# Designing a minibinder for a GreA/GreB C-terminal domain protein

The target is a transcription elongation factor GreA/GreB C-terminal domain-containing protein from Bacillota, or possibly one domain of it.

Target sequence: MRSRIASRLRVLEELLNTQMEEYFSSPGSEGLAYSVRPHLRRYVEVAGQLLERMGGPDGDPVDDVVFMDVPVTLVDETDGTEEVYTVVLPEEGDPAKGHISCLSPLGLALLLKRVNDRVVIDAPGGRFTYRIAAVGSLAASE

Starting binder: MTELQEQRMENIVDFLLKLAEENPDKTFEEVEKLMNGNYGQIGATAVYLKAIEVAEEKWKAQQ

The predicted pose of the binder on its target:
């Protein structure tokens, strides 16, 4: 888990420096794009610090933290449905697999959250309130 | 689907069709990728996938 998360942080950092310009140039994302880039750079920094501390004597557990590529079980508090999502790179979005772009309002809101945190999203389908019920292997169970 | 899920589906359909109208140089597949990349999946998987299917059918009927 640590090695995989660290590998993806390096990929995301490279994307932020070289490829994300195309997404931020889109007229439909202009307002969101302004907040997306600094949020994702903060994710890279904070997630990197959390992983570094896991290797040291003072490391906090991160088993309940949402990182990219880690399956997350969400409960929609409006209707009680459960869904499993994985935050991925923008080009890797795949709704049939529950893979959601890190550029999306939900994807951004989930990163660095912990089990039992709530996220509120205003989105095209309406307002959604989710609770994070599980992170990791329990969320990935088939 | 519940009444809430149906309303959510219809809202997503309307958003996708508007997005397609705003991007006349794109195919519906390209519009769907834009939706997935910039806004992501919203709501239950089945509702979201149905919304994409319905929006594509309506878009094709308008072409």
């Amino acid at each position: 888990m640590r090695s995989r998360i660290a590998s993806r942080l390096r990929v995301l950092e490279e994307l932020l420096n070289t490829q994300m310009e195309e997404y931020f140039s889109s007229p439909g994302s202009e307002g969101l794009a302004y907040s997306v880039r600094p949020h994702l750079r903060r994710y890279v920094e904070v997630a990197g610090q959390l992983l570094e501390r896991m290797g040291g004597p003072d490391g906090d557990p991160v088993d309940d933290v949402v990182f990219m590529d880690v399956p997350v079980t969400l409960v929609d508090e409006t209707d009680g449905t459960e869904e499993v999502y994985t935050v991925v790179l923008p080009e890797e979005g795949d709704p049939a697999k529950g893979h959601i772009s890190c550029l999306s309002p939900l994807g951004l809101a989930l990163l660095l959250k912990r089990v039992n945190d709530r996220v509120v999203i205003d989105a095209p389908g309406g307002r959604f309130t989710y609770r994070i019920a599980a992170v990791g292997s329990l969320a990935a169970s088939e | 689907m519940t009444e809430l899920q149906e309303q959510r589906m219809e809202n997503i359909v309307d958003f996708l069709l508007k997005l397609a109208e705003e991007n006349p140089d794109k195919t519906f597949e390209e519009v769907e990728k834009l939706m997935n990349g910039n806004y992501g999946q919203i709501g239950a998987t089945a509702v979201y996938l149905k919304a994409i299917e319905v929006a594509e059918e309506k878009w094709k009927a308008q072409q």

All structures and outcomes described here come from computation, and none has been measured in an experiment.

## The first helix and the flanks

What does changing binder phenylalanine 15 to lysine do? It is predicted to impair binding relative to the starting design, which serves as parent until a trial improves on it. Phe15 rests against target Pro124, whereas the lysine variant cannot be placed reliably. A flexible, charged chain probably makes a poor partner for the nonpolar proline ring.

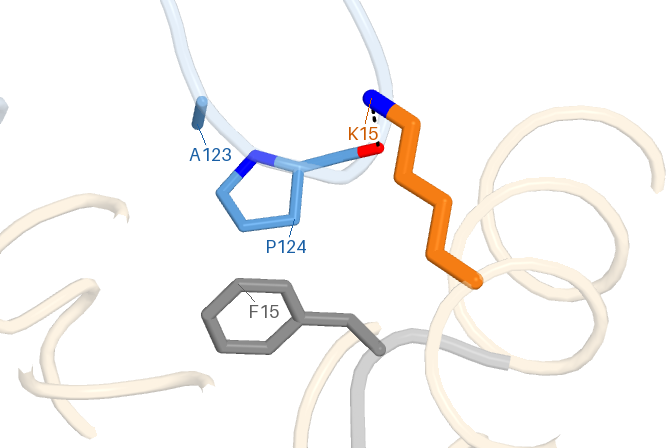
Phenylalanine 15 to lysine, with the old side chain gray, the new one orange, and target Ala123 and Pro124 blue. Dashes in these pictures mark polar contacts in a single prediction; some don't hold up in repeat predictions, and the text doesn't count them.

How does arginine 8 to threonine fare? The variant is a poorer predicted binder. Binder Arg8 forms salt bridges with target Asp76 and Asp79 and lies against Phe128. No dependable complex emerges with threonine, which is uncharged and probably too short to reach these partners.

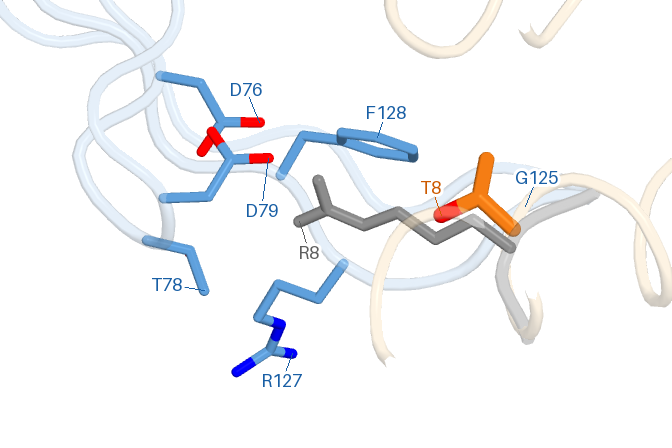
Arginine 8 to threonine, overlaid on the parent's pose, with target Asp76, Asp79 and Phe128.

What follows from leucine 34 to arginine together with tyrosine 48 to glutamate? The modelled interface deteriorates. In the parent, Leu34 grazes target Ser26 and Tyr48 covers target Pro95. Losing an aromatic ring against proline is a plausible cost, but the variant's placement is uncertain and neither replacement is tested alone.

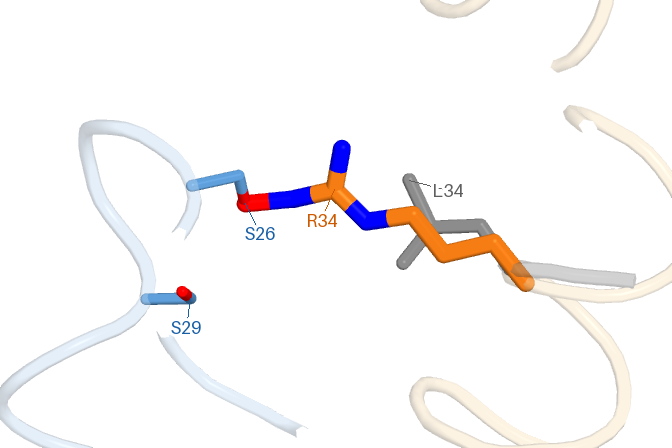
Leucine 34 to arginine, near target Ser26 and Ser29.

## The loop between the second and third helices

Does glutamine 41 to tyrosine make a difference? Predicted binding is about the same, so the parent stays. Binder Tyr41 keeps glutamine's contacts with target Tyr85 and Pro95, reaches Gly98 and hydrogen-bonds to the Pro95 backbone. Meanwhile binder Leu49 loses touch with target Ala96, which may offset the gains.

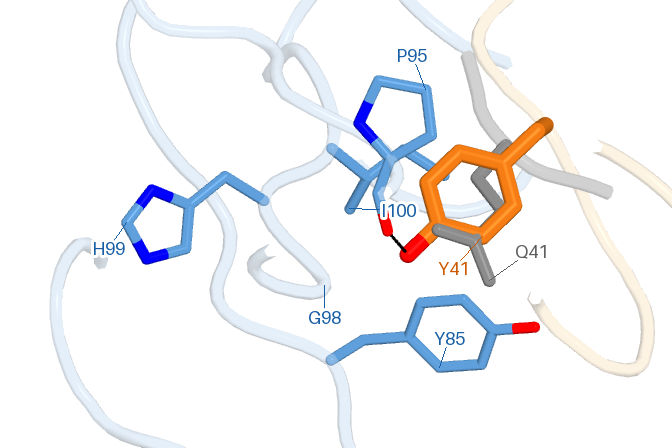
Glutamine 41 to tyrosine, beside target Tyr85, Pro95 and Gly98.

What about combining phenylalanine 15 to tryptophan, glutamine 41 to alanine and isoleucine 42 to valine? Expected affinity is essentially unchanged, and none is kept. Binder Trp15 still meets target Pro124, while Ala41 keeps target Pro95 but loses Tyr85. Val42 trades target Pro124 for Leu106, Ile121 and Tyr130, and binder Thr45 loses its hydrogen bond to target Glu83. Gains and losses may roughly cancel.

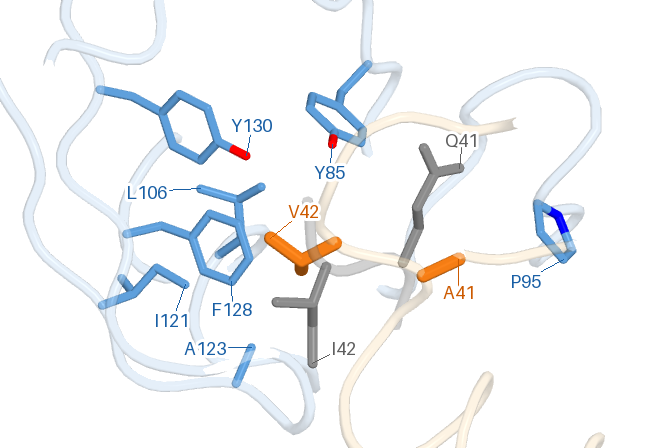
Isoleucine 42 to valine and glutamine 41 to alanine, with target Tyr85, Pro95, Leu106, Phe128 and Tyr130.

## The helices around the target's prolines

What happens with tyrosine 39 to asparagine plus leucine 49 to methionine? The pair is expected to reduce affinity. The parent's Tyr39 only brushes target Ser104 and Pro105, while its Leu49 sits against target Pro95 and Ala96. Without a trustworthy model of the variant, the lost ring cannot be separated from the more flexible methionine as a cause.

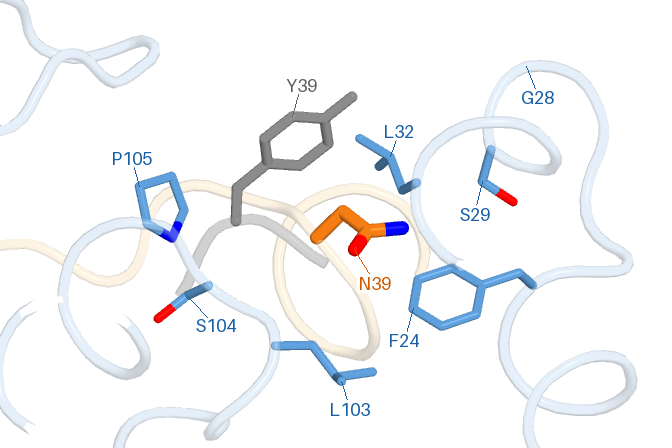
Tyrosine 39 to asparagine, with target Leu32, Ser104 and Pro105.

How does the binder respond to phenylalanine 15 to arginine? It becomes a poorer predicted binder, with no well-defined position on the target. Arginine has a flat end group, yet fares poorly just as lysine does. Together the trials suggest that target Pro124 prefers an uncharged aromatic face.

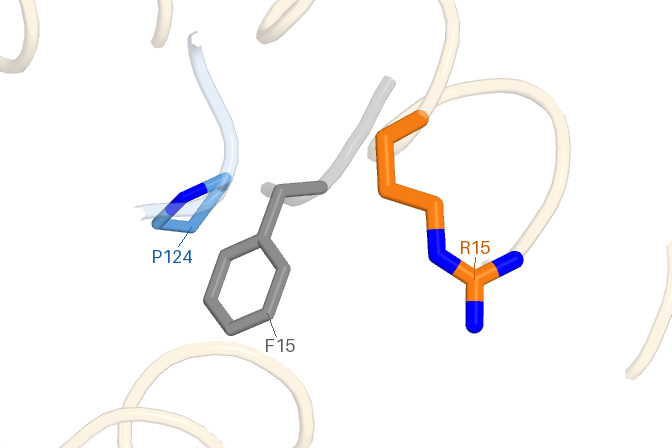
Phenylalanine 15 to arginine, beside target Pro124.

What comes of isoleucine 12 to valine with tyrosine 39 to alanine? These replacements are predicted to impair binding. Binder Ile12 lies against target Gly125, where the absence of a side chain lets the helix come close, and Tyr39 skirts target Pro105. Both replacements remove bulk and might leave gaps, though the resulting complex is too uncertain to show this.

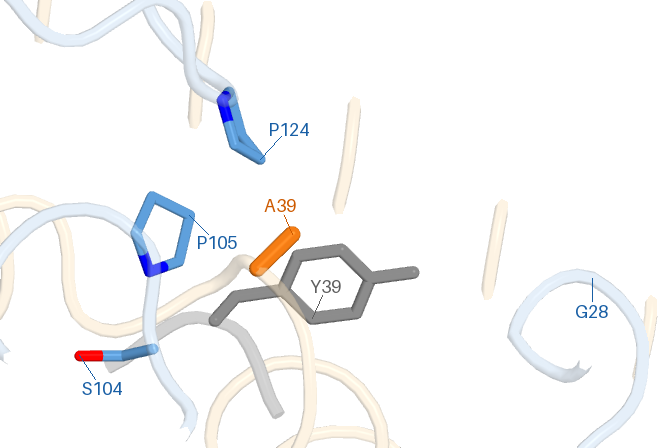
Tyrosine 39 to alanine, near target Ser104, Pro105 and Pro124.

What is the effect of leucine 49 to tyrosine in the third helix? The modelled interface deteriorates. Binder Leu49 fits against target Pro95 and Ala96, and the variant finds no convincing arrangement. A longer, rigid ring with a polar tip may be hard to accommodate on this small nonpolar patch.

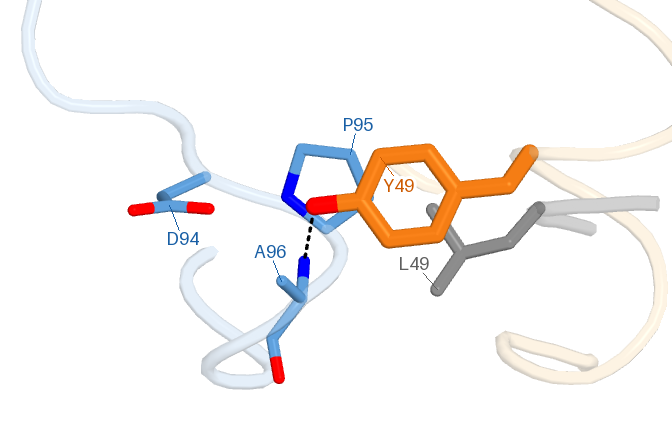
Leucine 49 to tyrosine, with target Asp94, Pro95 and Ala96.

Does leucine 34 to isoleucine in the second helix matter? It gives a better predicted binder, which becomes the parent. Both side chains make only glancing contact with target Ser26, so the contacts at this position do not explain the gain.

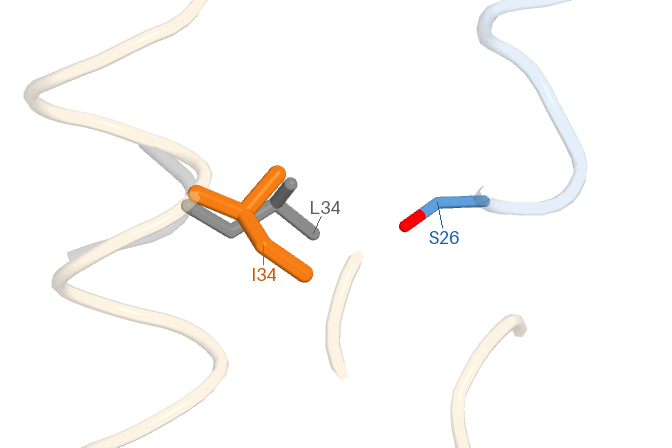
Leucine 34 to isoleucine, near target Ser26.

## The loop and its neighbouring contacts

How do phenylalanine 15 to valine, isoleucine 34 to asparagine and alanine 44 to histidine fare together? They are expected to reduce affinity, and the binder's placement becomes doubtful. The trial removes the ring against target Pro124, makes binder position 34 polar, and adds bulk where Ala44 lightly touches target Glu83 and Tyr85. Any of these could contribute.

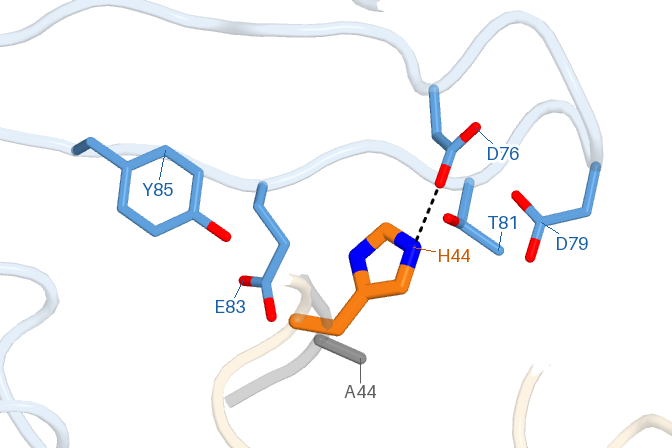
Alanine 44 to histidine, with target Thr81, Glu83 and Tyr85.

What does glycine 40 to alanine do in the loop? It is predicted to impair binding. Binder Gly40 has only marginal contact with target Ser104, and the variant yields no reliable complex. Glycine permits backbone angles that other residues disfavor, so the loop may need that freedom or lack room for a methyl group.

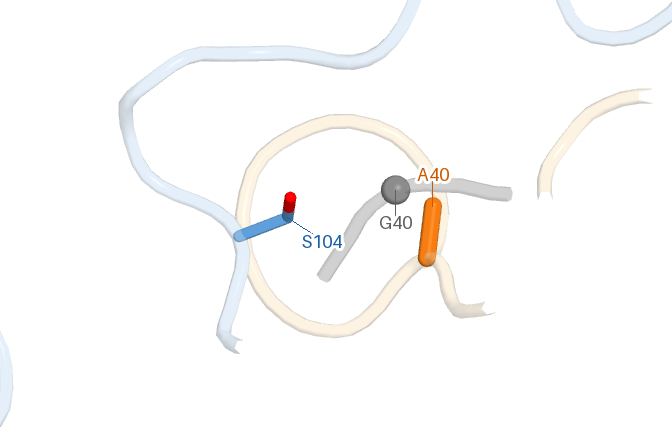
Glycine 40 to alanine, beside target Ser104.

What results from asparagine 38 to isoleucine with isoleucine 42 to proline? The modelled interface improves greatly, and both replacements enter the parent. Binder Ile38 gives up asparagine's hydrogen bond to the backbone of target Tyr23 and nestles against both Tyr23 and Phe24, aromatic residues suited to a nonpolar partner. Pro42 keeps target Leu106, Ala123, Phe128 and Tyr130, exchanging Ile121 for Tyr85.

The gain comes even though binder Arg8 loses its salt bridge to target Asp79. Better hydrophobic burial and a stiffer loop are both possible reasons, which this trial cannot separate.

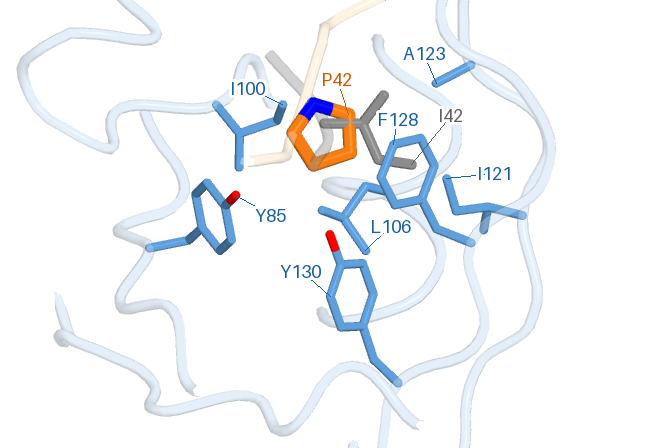
Isoleucine 42 to proline, among target Tyr85, Leu106, Ala123, Phe128 and Tyr130.

How does isoleucine 38 to methionine compare? The variant is a poorer predicted binder than the new parent. Methionine touches the same target residues, Tyr23 and Phe24, so no lost partner accounts for the result. Isoleucine's branched, less flexible shape may fit the rings better.

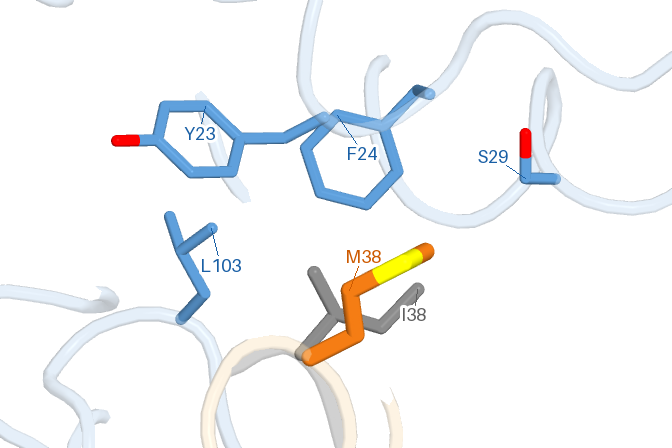
Isoleucine 38 to methionine, with target Tyr23 and Phe24.

What about arginine 8 to histidine? This replacement is expected to reduce affinity. Binder His8 still meets target Phe128 but loses the salt bridge to Asp76, and binder Leu4 parts from target Thr78 and Asp79. New hydrogen bonds elsewhere apparently do not compensate. As with threonine, the result points to a need for arginine's reach and positive charge.

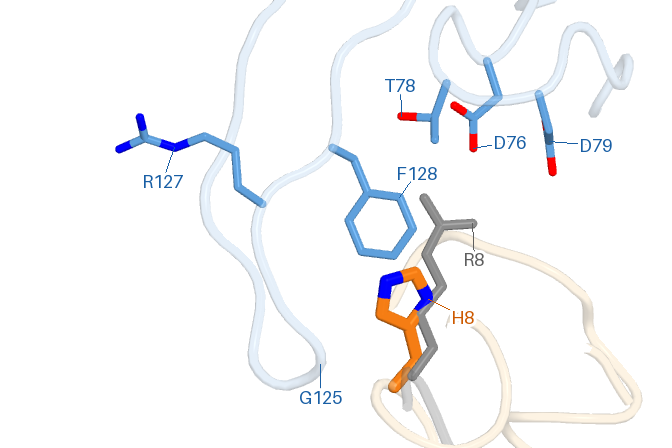
Arginine 8 to histidine, with target Asp76, Asp79 and Phe128.

Does asparagine 36 to serine change anything? The modelled interface deteriorates. Binder Asn36 rests on target Pro95, whereas serine only skims Pro95 and Ser101. Both side chains are polar, so the cost probably lies in serine's shorter reach.

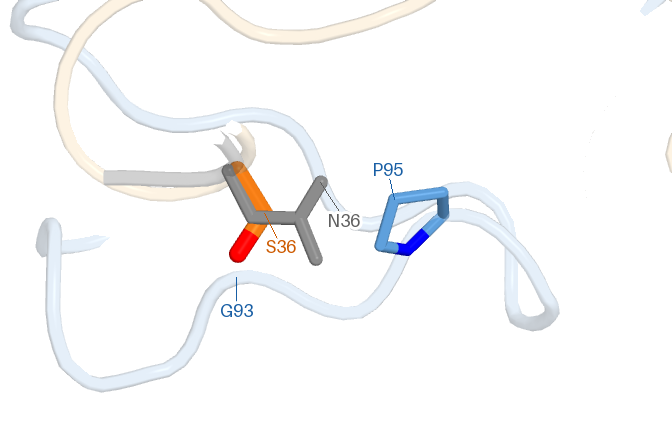
Asparagine 36 to serine, near target Gly93 and Pro95.

What follows from isoleucine 12 to glutamine, asparagine 36 to glutamate and tyrosine 39 to lysine? The result is a far poorer predicted binder, lacking any credible docked arrangement. In the parent, Ile12 meets target Gly125, Asn36 meets target Pro95, and Tyr39 now lies against target Leu32 and Pro124. Putting polar or charged groups on these largely nonpolar surfaces is probably costly, though each replacement's share is unknown.

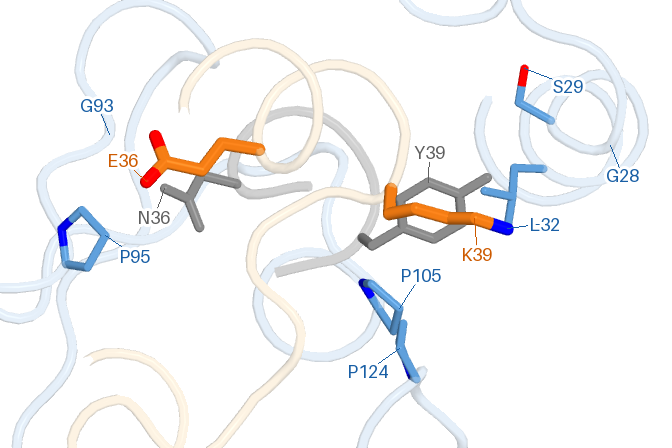
Tyrosine 39 to lysine and asparagine 36 to glutamate, with target Leu32, Pro95 and Pro124.

What is the effect of proline 42 to glutamine? It is predicted to improve binding and is carried forward. Binder Gln42 keeps target Ala123 and Phe128, leaves Tyr85, Leu106 and Tyr130, and gains Pro124 and a hydrogen bond to the Gly125 backbone. Target Asp79 also regains its salt bridge with binder Arg8 and hydrogen-bonds to binder Gln5. These polar links may outweigh the lost packing, and proline's rigidity appears dispensable.

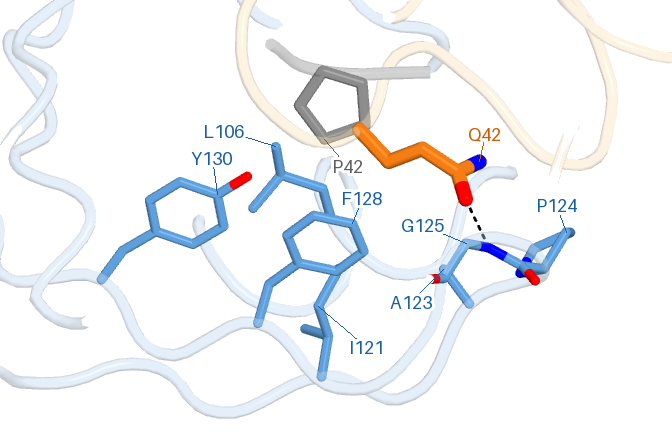
Proline 42 to glutamine, with target Ala123, Pro124, Gly125 and Phe128.

How do glycine 37 to tyrosine, glycine 43 to serine and alanine 44 to proline fare together? They are expected to enhance affinity, and all are kept. Binder Tyr37 preserves the backbone hydrogen bond to target Ser101, while its new side chain lies against Tyr23, Pro90 and Glu91 and hydrogen-bonds to Glu91.

Binder Ser43 keeps the backbone bond to target Tyr130, loses that to Tyr85, and adds side-chain hydrogen bonds to Asp76 and Tyr130. Pro44 settles against target Thr81, which alanine only grazes, although binder Gln5 loses its bond to target Asp79. Filling unused space plausibly helps, but no single replacement can take the credit.

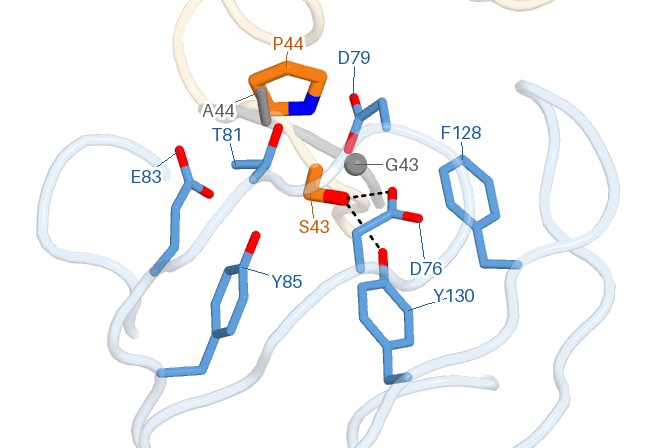
Glycine 43 to serine and alanine 44 to proline, with target Asp76, Thr81, Tyr85 and Tyr130.

## The whole interface

Which design comes out best? It is the one carrying Ile34, Tyr37, Ile38, Gln42, Ser43 and Pro44, a far better predicted binder than the starting design, with a confidently modelled interface.

Final binder: MTELQEQRMENIVDFLLKLAEENPDKTFEEVEKIMNYIYGQQSPTAVYLKAIEVAEEKWKAQQ

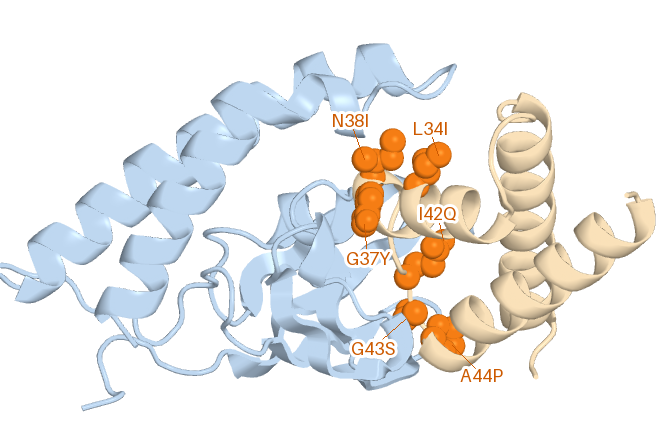
The final complex, with the target pale blue, the binder pale orange and the side chains that differ from the start as orange spheres.

What does this target want from a binder? On the binder's first helix, the predictions favor arginine at position 8 for target Asp76 and Asp79, and an aromatic ring at 15 for target Pro124. On the second helix, they favor isoleucine at 34, asparagine at 36 against target Pro95, and a branched nonpolar residue at 38 against target Tyr23 and Phe24. In the loop, they favor glycine at 40 and glutamine at 42, whose amide reaches the target's backbone.

Binder Tyr37, Ser43 and Pro44 are favored as a group, adding packing as well as hydrogen bonds to target Glu91, Asp76 and Tyr130. Binder Leu49 is preferred over tyrosine beside target Ala96. The binder's Ile12, Tyr39 and Tyr48 also seem worth keeping, though the evidence comes only from combined replacements.

The predictions argue against a positive charge at binder position 15, shorter and largely neutral residues at 8, serine at 36, methionine at 38 and even a methyl group at 40. Overall, they favor uncharged side chains over the target's prolines and aromatic rings, with polar groups placed where they can reach a specific partner.